# Side-chain swaps in a minibinder against a PspA-associated domain-containing protein

The target was a PspA-associated domain-containing protein, possibly a single domain of it.

Target sequence: MIVRIFGDQQYRLDDDRHGPLNELDDAVVTAVERGDQAGYRERFDALLAFVRSNGTPLADDELIGSDVLLPPDDLTFDEAGREFNGEGLVPDPADA

Starting binder sequence: QDYYSARFEDGTVSVNIFYKGENYDFEAPLKKKKDGSLVFEFSDDDVVLKIVVNGKKVSALYLAKSKSSAKIGWLAYRRVTKLLKKLQ

In silico complex, binder last:
């Protein structure tokens, strides 16, 4: 699967990484829903670190569409709270 | 206060992002490919934002000269994607 981090690169992840990625995304959404600002920061940083560590960067001149589009790493807790409506950032395969 | 919207009118998709006192506007004609895909493609000196929606599939390309504009691009992407899915 192809993952875009806005303000960063596109990454190719093995498709068997979708489950772990989805769990990290759920943890971010949960922290926002519970009003846990420190938990949000830690979990969102962990989500992006997972993509960067497990993914292979694609060149900027590769015009491949993304399957997953993640916000930039400076998205604040308040901004995340305004954007989230109970849905995660990572679509389920059936909803993608 | 911050405000983000996308509208479709007369064949044109218009996006307005008001973020921390600054106004960002993106406007491009809505294109429809033969396969039924809806395409929004905006480009200026600083930003390229291309979004393709076909059924449940979404593809996006975002290129910017600075990291500070990446959040604007992400906010715009979210609004355009929601609009294009509705228009299908």

All structures and effects on binding were computed rather than measured.

## Lysine 71 to asparagine and arginine 79 to lysine

These two swaps in the binder's helix weakened predicted binding and were dropped. Lys71 had formed salt bridges with target Asp74 and Glu79, whereas Asn71 offered a hydrogen bond to Asp74. Binder positions 78 and 79 also lost their bridges to target Glu83. Poorer charge pairing may explain the result, though neither swap was tested alone.

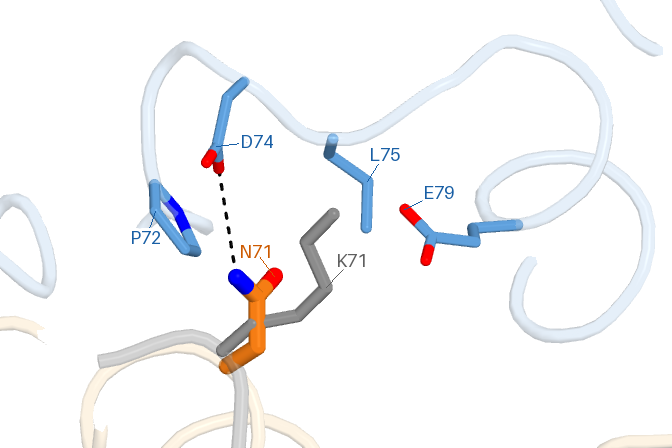
Lysine 71 to asparagine, with the old side chain gray, the new one orange, and target Pro72, Asp74 and Glu79 blue. Throughout, dashed lines are the polar contacts of just the one model drawn; the description keeps to bonds found in a majority of the models.

## Leucine 61 to phenylalanine and tyrosine 77 to phenylalanine

Against the best design so far, still the starting sequence, this mutant tied on predicted affinity and was set aside. Binder position 61 still rested against target Leu63, and position 77 against target Phe6 and Leu69, suggesting that the tyrosine hydroxyl was dispensable.

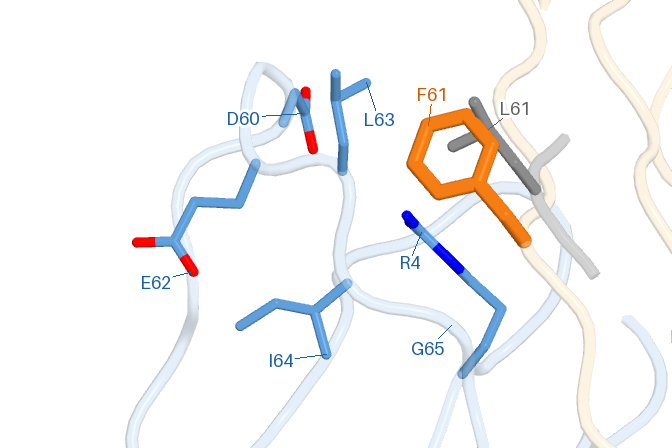
Leucine 61 to phenylalanine, with target Leu63, Ile64 and Gly65.

## Lysine 56 to glutamate

This mutant was predicted to bind about as well as before and was not kept. Reversing the charge in this binder loop removed its contact with target Asp95, which apparently contributed little.

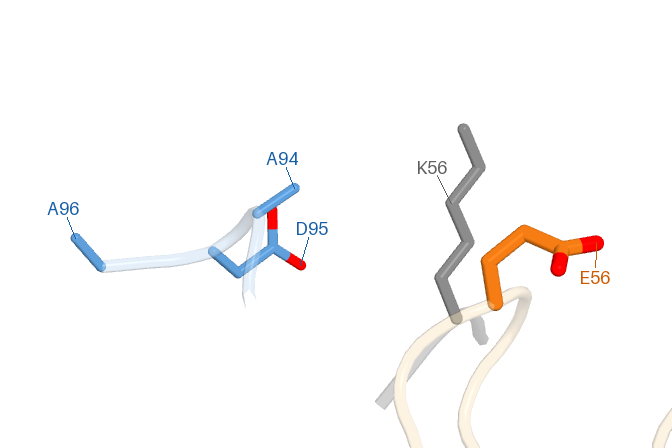
Lysine 56 to glutamate, with target Ala94, Asp95 and Ala96.

## Tyrosine 62 to glutamine and leucine 75 to lysine

Making both swaps was expected to compromise binding, so neither was retained. Binder Lys75 replaced packing against target Glu83 with salt bridges to Glu79 and Glu83, while binder Gln62 still touched target Phe6. Losing the aromatic ring or the leucine's packing may have outweighed the new charge pairs.

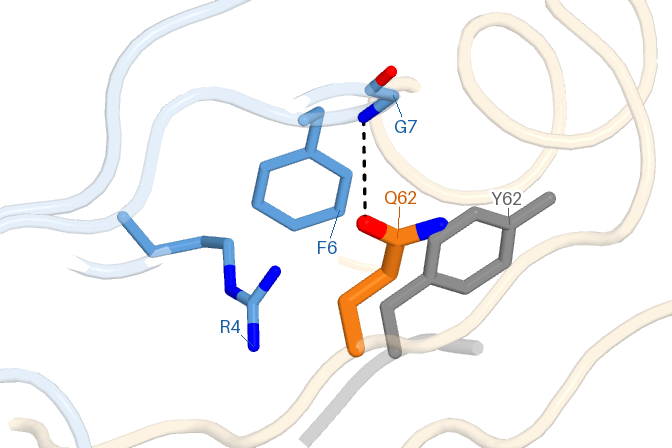
Tyrosine 62 to glutamine, with target Arg4, Phe6 and Gly7.

## Lysine 56 to tyrosine and leucine 61 to tryptophan

These swaps left modelled binding essentially unchanged and were not adopted. Binder Tyr56 lay against target Ala94 and Asp95. Binder Trp61 exchanged contact with target Leu63 for Ile64 and Gly65, hydrogen bonding to the Ile64 backbone. The larger rings found new partners without evident benefit.

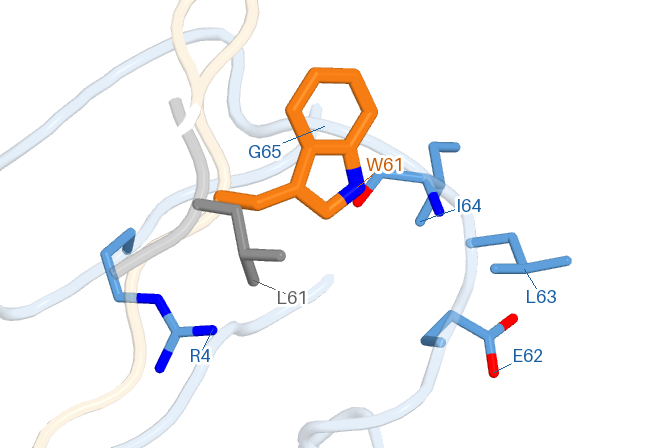
Leucine 61 to tryptophan, with target Leu63, Ile64 and Gly65.

## Lysine 56 to leucine and tryptophan 74 to leucine

Predicted affinity was far lower than for the best design so far, and the mutant was discarded. The binder's Trp74 had spanned target Phe6, Pro71, Pro72, Leu75 and Glu83, but leucine reached only Phe6 and Pro71. Binder position 56 lost target Asp95, a loss tolerated earlier, so removal of the broad indole ring was the likelier cause.

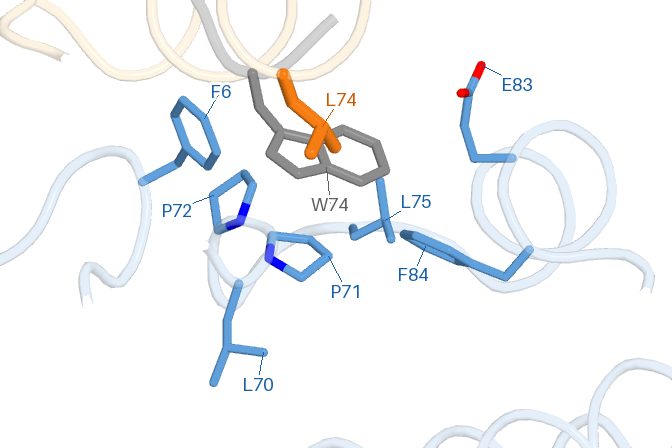
Tryptophan 74 to leucine, with target Phe6, Pro71, Pro72, Leu75 and Glu83.

## Leucine 63 to arginine

This swap in a binder strand strengthened predicted binding, giving a new best design so far. Leucine had only grazed target Asp60, whereas arginine hydrogen bonded to its backbone. A long, positive hydrogen-bond donor plausibly suited this acidic loop. Binder Lys67 and Ala70 also gained contacts with target Gly7 and Pro72, respectively.

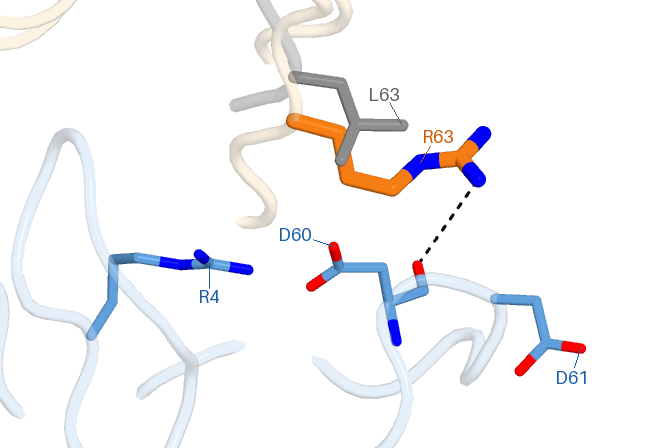
Leucine 63 to arginine, with target Arg4, Asp60 and Asp61.

## Serine 59 to threonine and lysine 82 to arginine

Against the best design so far, this mutant won on predicted affinity, and both swaps were carried forward. Binder Thr59 only brushed target Ser66 and Asp67, and binder position 82 had no persistent partner before or after. Although binder Lys57 newly touched target Ala96, the contacts did not clearly explain the gain.

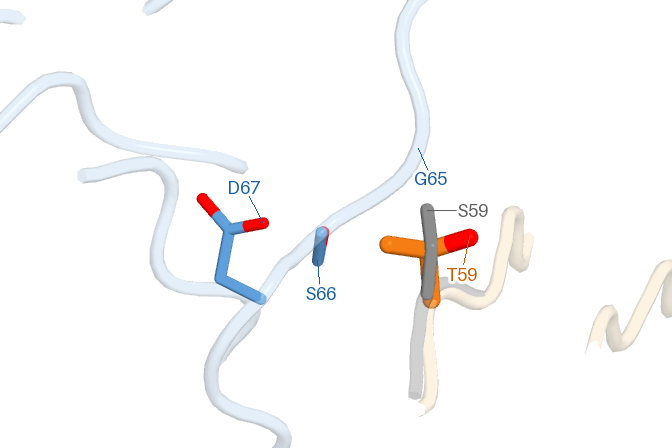
Serine 59 to threonine, with target Gly65, Ser66 and Asp67.

## Valine 58 to threonine and arginine 78 to glutamine

This mutant bound less well in the prediction and was dropped. Binder Arg78 had held target Glu83 through packing, a salt bridge and a hydrogen bond to its backbone, while neutral glutamine scarcely reached it. Binder position 58 remained peripheral, making the lost arginine the more plausible cause.

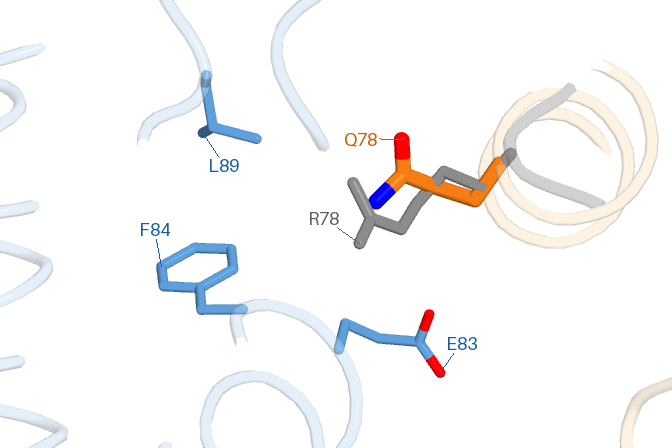
Arginine 78 to glutamine, with target Glu83, Phe84 and Leu89.

## Lysine 71 to methionine

With this swap, binding was expected to remain much the same, and lysine stayed in place. Methionine gave up the salt bridges to target Asp74 and Glu79 but still lay against target Pro72, Leu75 and Glu79. Nonpolar packing apparently could substitute for charge here.

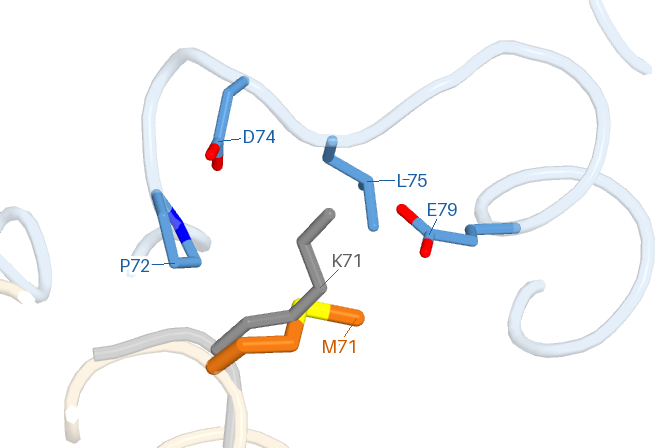
Lysine 71 to methionine, with target Pro72, Asp74, Leu75 and Glu79.

## Arginine 63 to leucine

Restoring leucine greatly weakened computed binding, so arginine was retained. The hydrogen bond to the target's Asp60 backbone disappeared, leaving only glancing contacts with target Arg4, Asp60 and Leu63. This reversal supported the value of arginine beside that loop.

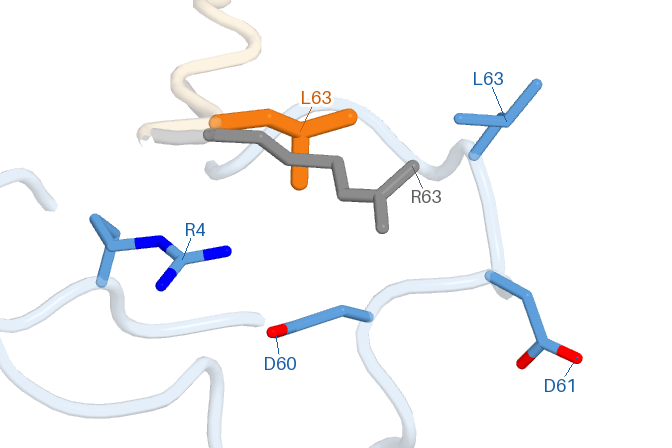
Arginine 63 to leucine, with target Arg4, Asp60, Asp61 and Leu63.

## Alanine 70 to asparagine and tyrosine 77 to valine

Modelled affinity was much lower, and the mutant was rejected. Binder Asn70 added contact with target Gly7, while Val77 kept target Phe6 but lost Leu69. Despite new salt bridges elsewhere, backbone hydrogen bonds from binder Ala60 and Tyr62 to target Ser66 and Arg4 vanished. Either swap might have shifted how the binder sat.

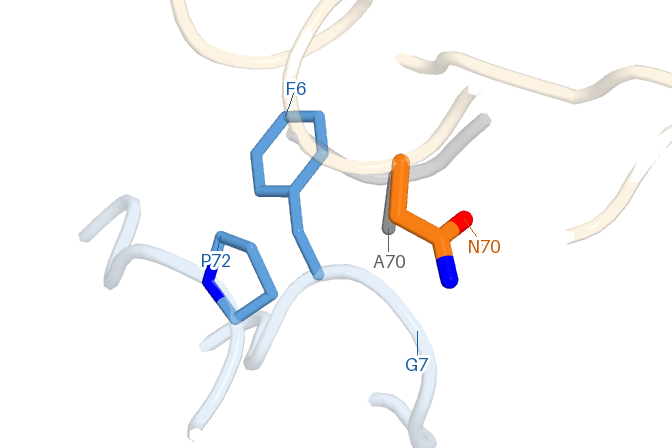
Alanine 70 to asparagine, with target Phe6, Gly7 and Pro72.

## Lysine 56 to asparagine and arginine 82 to proline

These binder swaps sharply weakened predicted binding and were discarded. Asn56 lost target Asp95, and Pro82, like the arginine, had no lasting target contact. Proline lacks the backbone hydrogen-bond donor that a helix uses and may have distorted this one. Consistent with that, binder Lys71 and Leu75 lost packing against target Leu75 and Glu83, respectively.

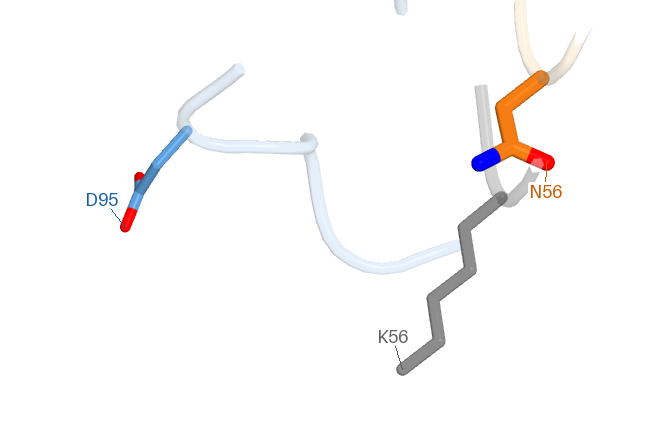
Lysine 56 to asparagine, with target Asp95.

## Asparagine 54 to lysine and lysine 71 to methionine

This mutant beat the best design so far on predicted affinity and replaced it. Binder Met71 traded the lysine's salt bridges for purely nonpolar contact with target Pro72 and Leu75, while position 54 still had no stable partner. Binder Tyr4 gained a hydrogen bond to target Arg82, and Trp74 exchanged target Leu75 and Phe84 for Leu69. Since methionine alone had tied, Lys54 or the combination probably helped, perhaps through long-range attraction to the acidic target.

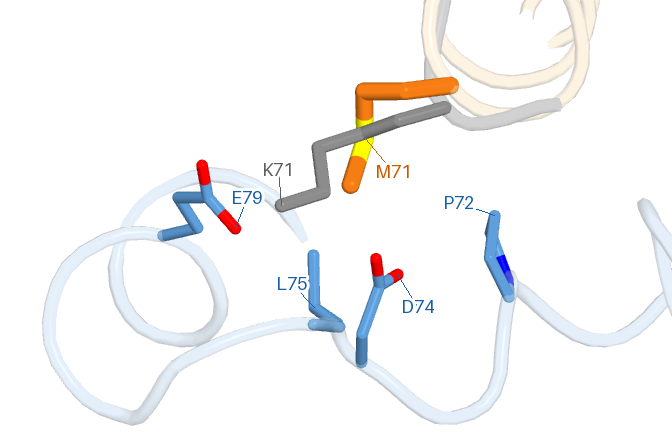
Lysine 71 to methionine, with target Pro72, Asp74, Leu75 and Glu79.

## Aspartate 2 to leucine and arginine 78 to glutamine

This mutant was predicted to bind far worse and was not kept. Binder Leu2 settled against target Arg82, which lost its contacts with binder Tyr4. Gln78 again forfeited the salt bridge and hydrogen bond to target Glu83. Both mutants containing it had now fared worse, although neither isolated it.

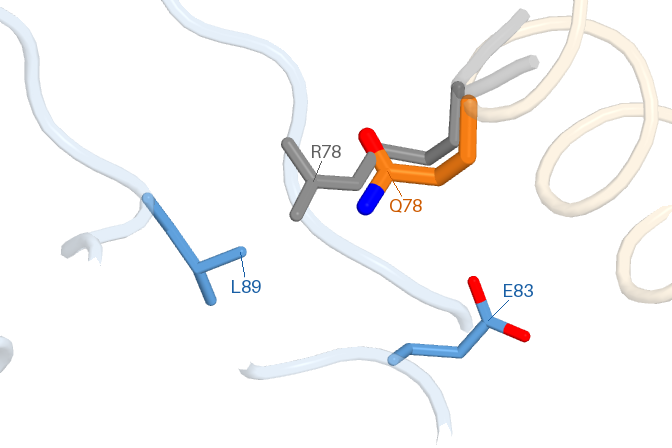
Arginine 78 to glutamine, with target Glu83 and Leu89.

## Tyrosine 62 to methionine

This single swap was expected to compromise binding severely and was rejected. Methionine still touched target Phe6, but the backbone hydrogen bond to target Arg4 was lost, as was binder Tyr4's hold on target Arg82. The rigid ring may have positioned the strand in a way that a flexible chain could not.

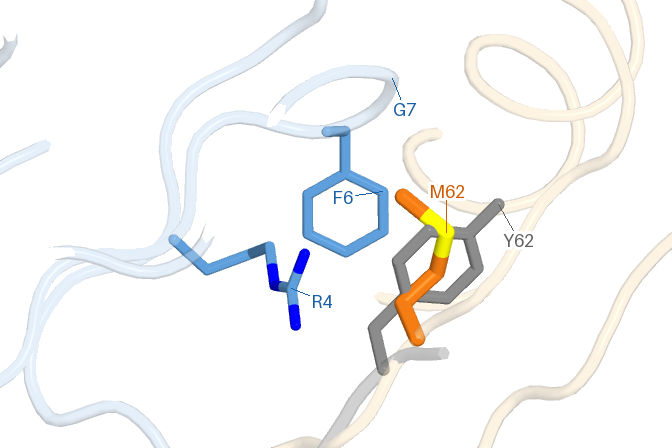
Tyrosine 62 to methionine, with target Arg4, Phe6 and Gly7.

## Lysine 56 to arginine and lysine 67 to alanine

These swaps left predicted binding about the same and were not carried forward. Binder Arg56 formed a salt bridge with target Asp95, and Ala67 preserved contact with target Gly7. Unless their effects cancelled, neither the new bridge nor the shorter side chain mattered much.

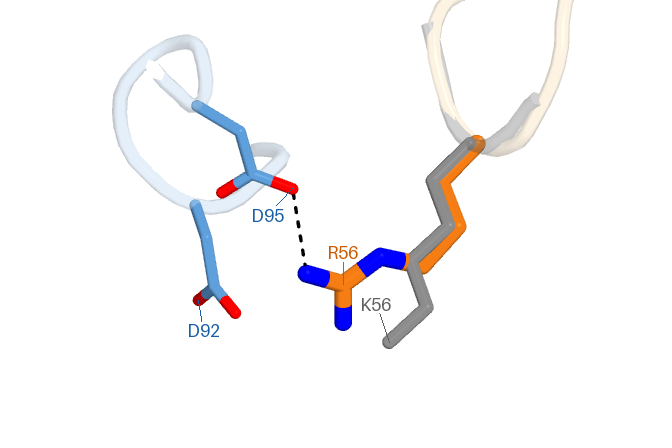
Lysine 56 to arginine, with target Asp92 and Asp95.

## Leucine 61 to phenylalanine and tyrosine 62 to glutamine

Computed affinity fell far below that of the best design so far, and both swaps were dropped. Binder Phe61 kept target Leu63, and Gln62 kept target Phe6 and the backbone bond to Arg4. However, binder Ala70 lost target Phe6 and Pro72, and Lys67 traded target Gly7 for Asp73. Because Phe61 had been tolerated earlier, the missing tyrosine ring was the likelier cause, even with the backbone bond intact.

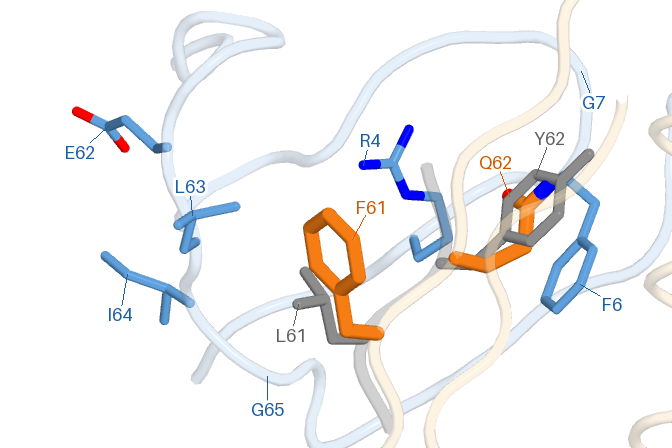
Leucine 61 to phenylalanine and tyrosine 62 to glutamine, with target Arg4, Phe6 and Leu63.

## The final design and what the predictions favored

The best design overall combined asparagine 54 to lysine, serine 59 to threonine, leucine 63 to arginine, lysine 71 to methionine and lysine 82 to arginine. It was predicted to bind far better than the start, with a confidently modelled interface.

Final binder sequence: QDYYSARFEDGTVSVNIFYKGENYDFEAPLKKKKDGSLVFEFSDDDVVLKIVVKGKKVTALYRAKSKSSAMIGWLAYRRVTRLLKKLQ

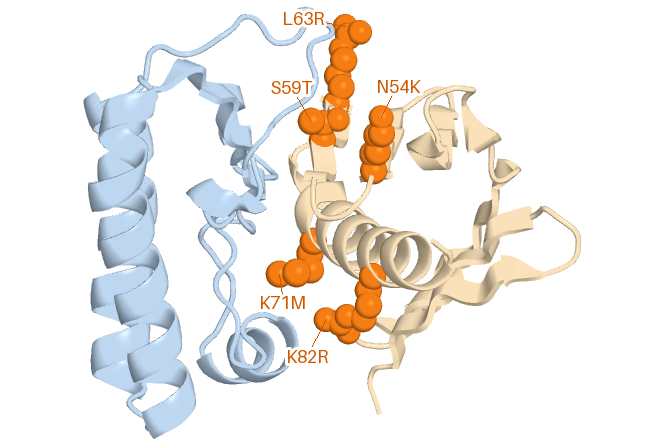
The final complex, with the target pale blue, the binder pale orange and side chains that differ from the start as orange spheres.

The predictions favored aromatic binder residues around target Phe6: tyrosine at 62, tryptophan at 74, and tyrosine or phenylalanine at 77, probably with a small residue at 70. Backbone hydrogen bonds from binder positions 60 and 62 accompanied this packing. Around it, the preferred design placed Arg63 at the target's Asp60 backbone, and Arg78 and Arg79 at target Glu83. Binder position 71 suited a long chain, lysine or methionine, against target Pro72 and Leu75.

Binder positions 56 and 61 appeared permissive, while Lys54, Thr59 and Arg82 came with gains that direct contacts did not explain. The predictions argued against removing the central rings, neutralizing the arginines at 63 or 78, or putting proline in the helix, and new salt bridges elsewhere did not make up for a lost ring.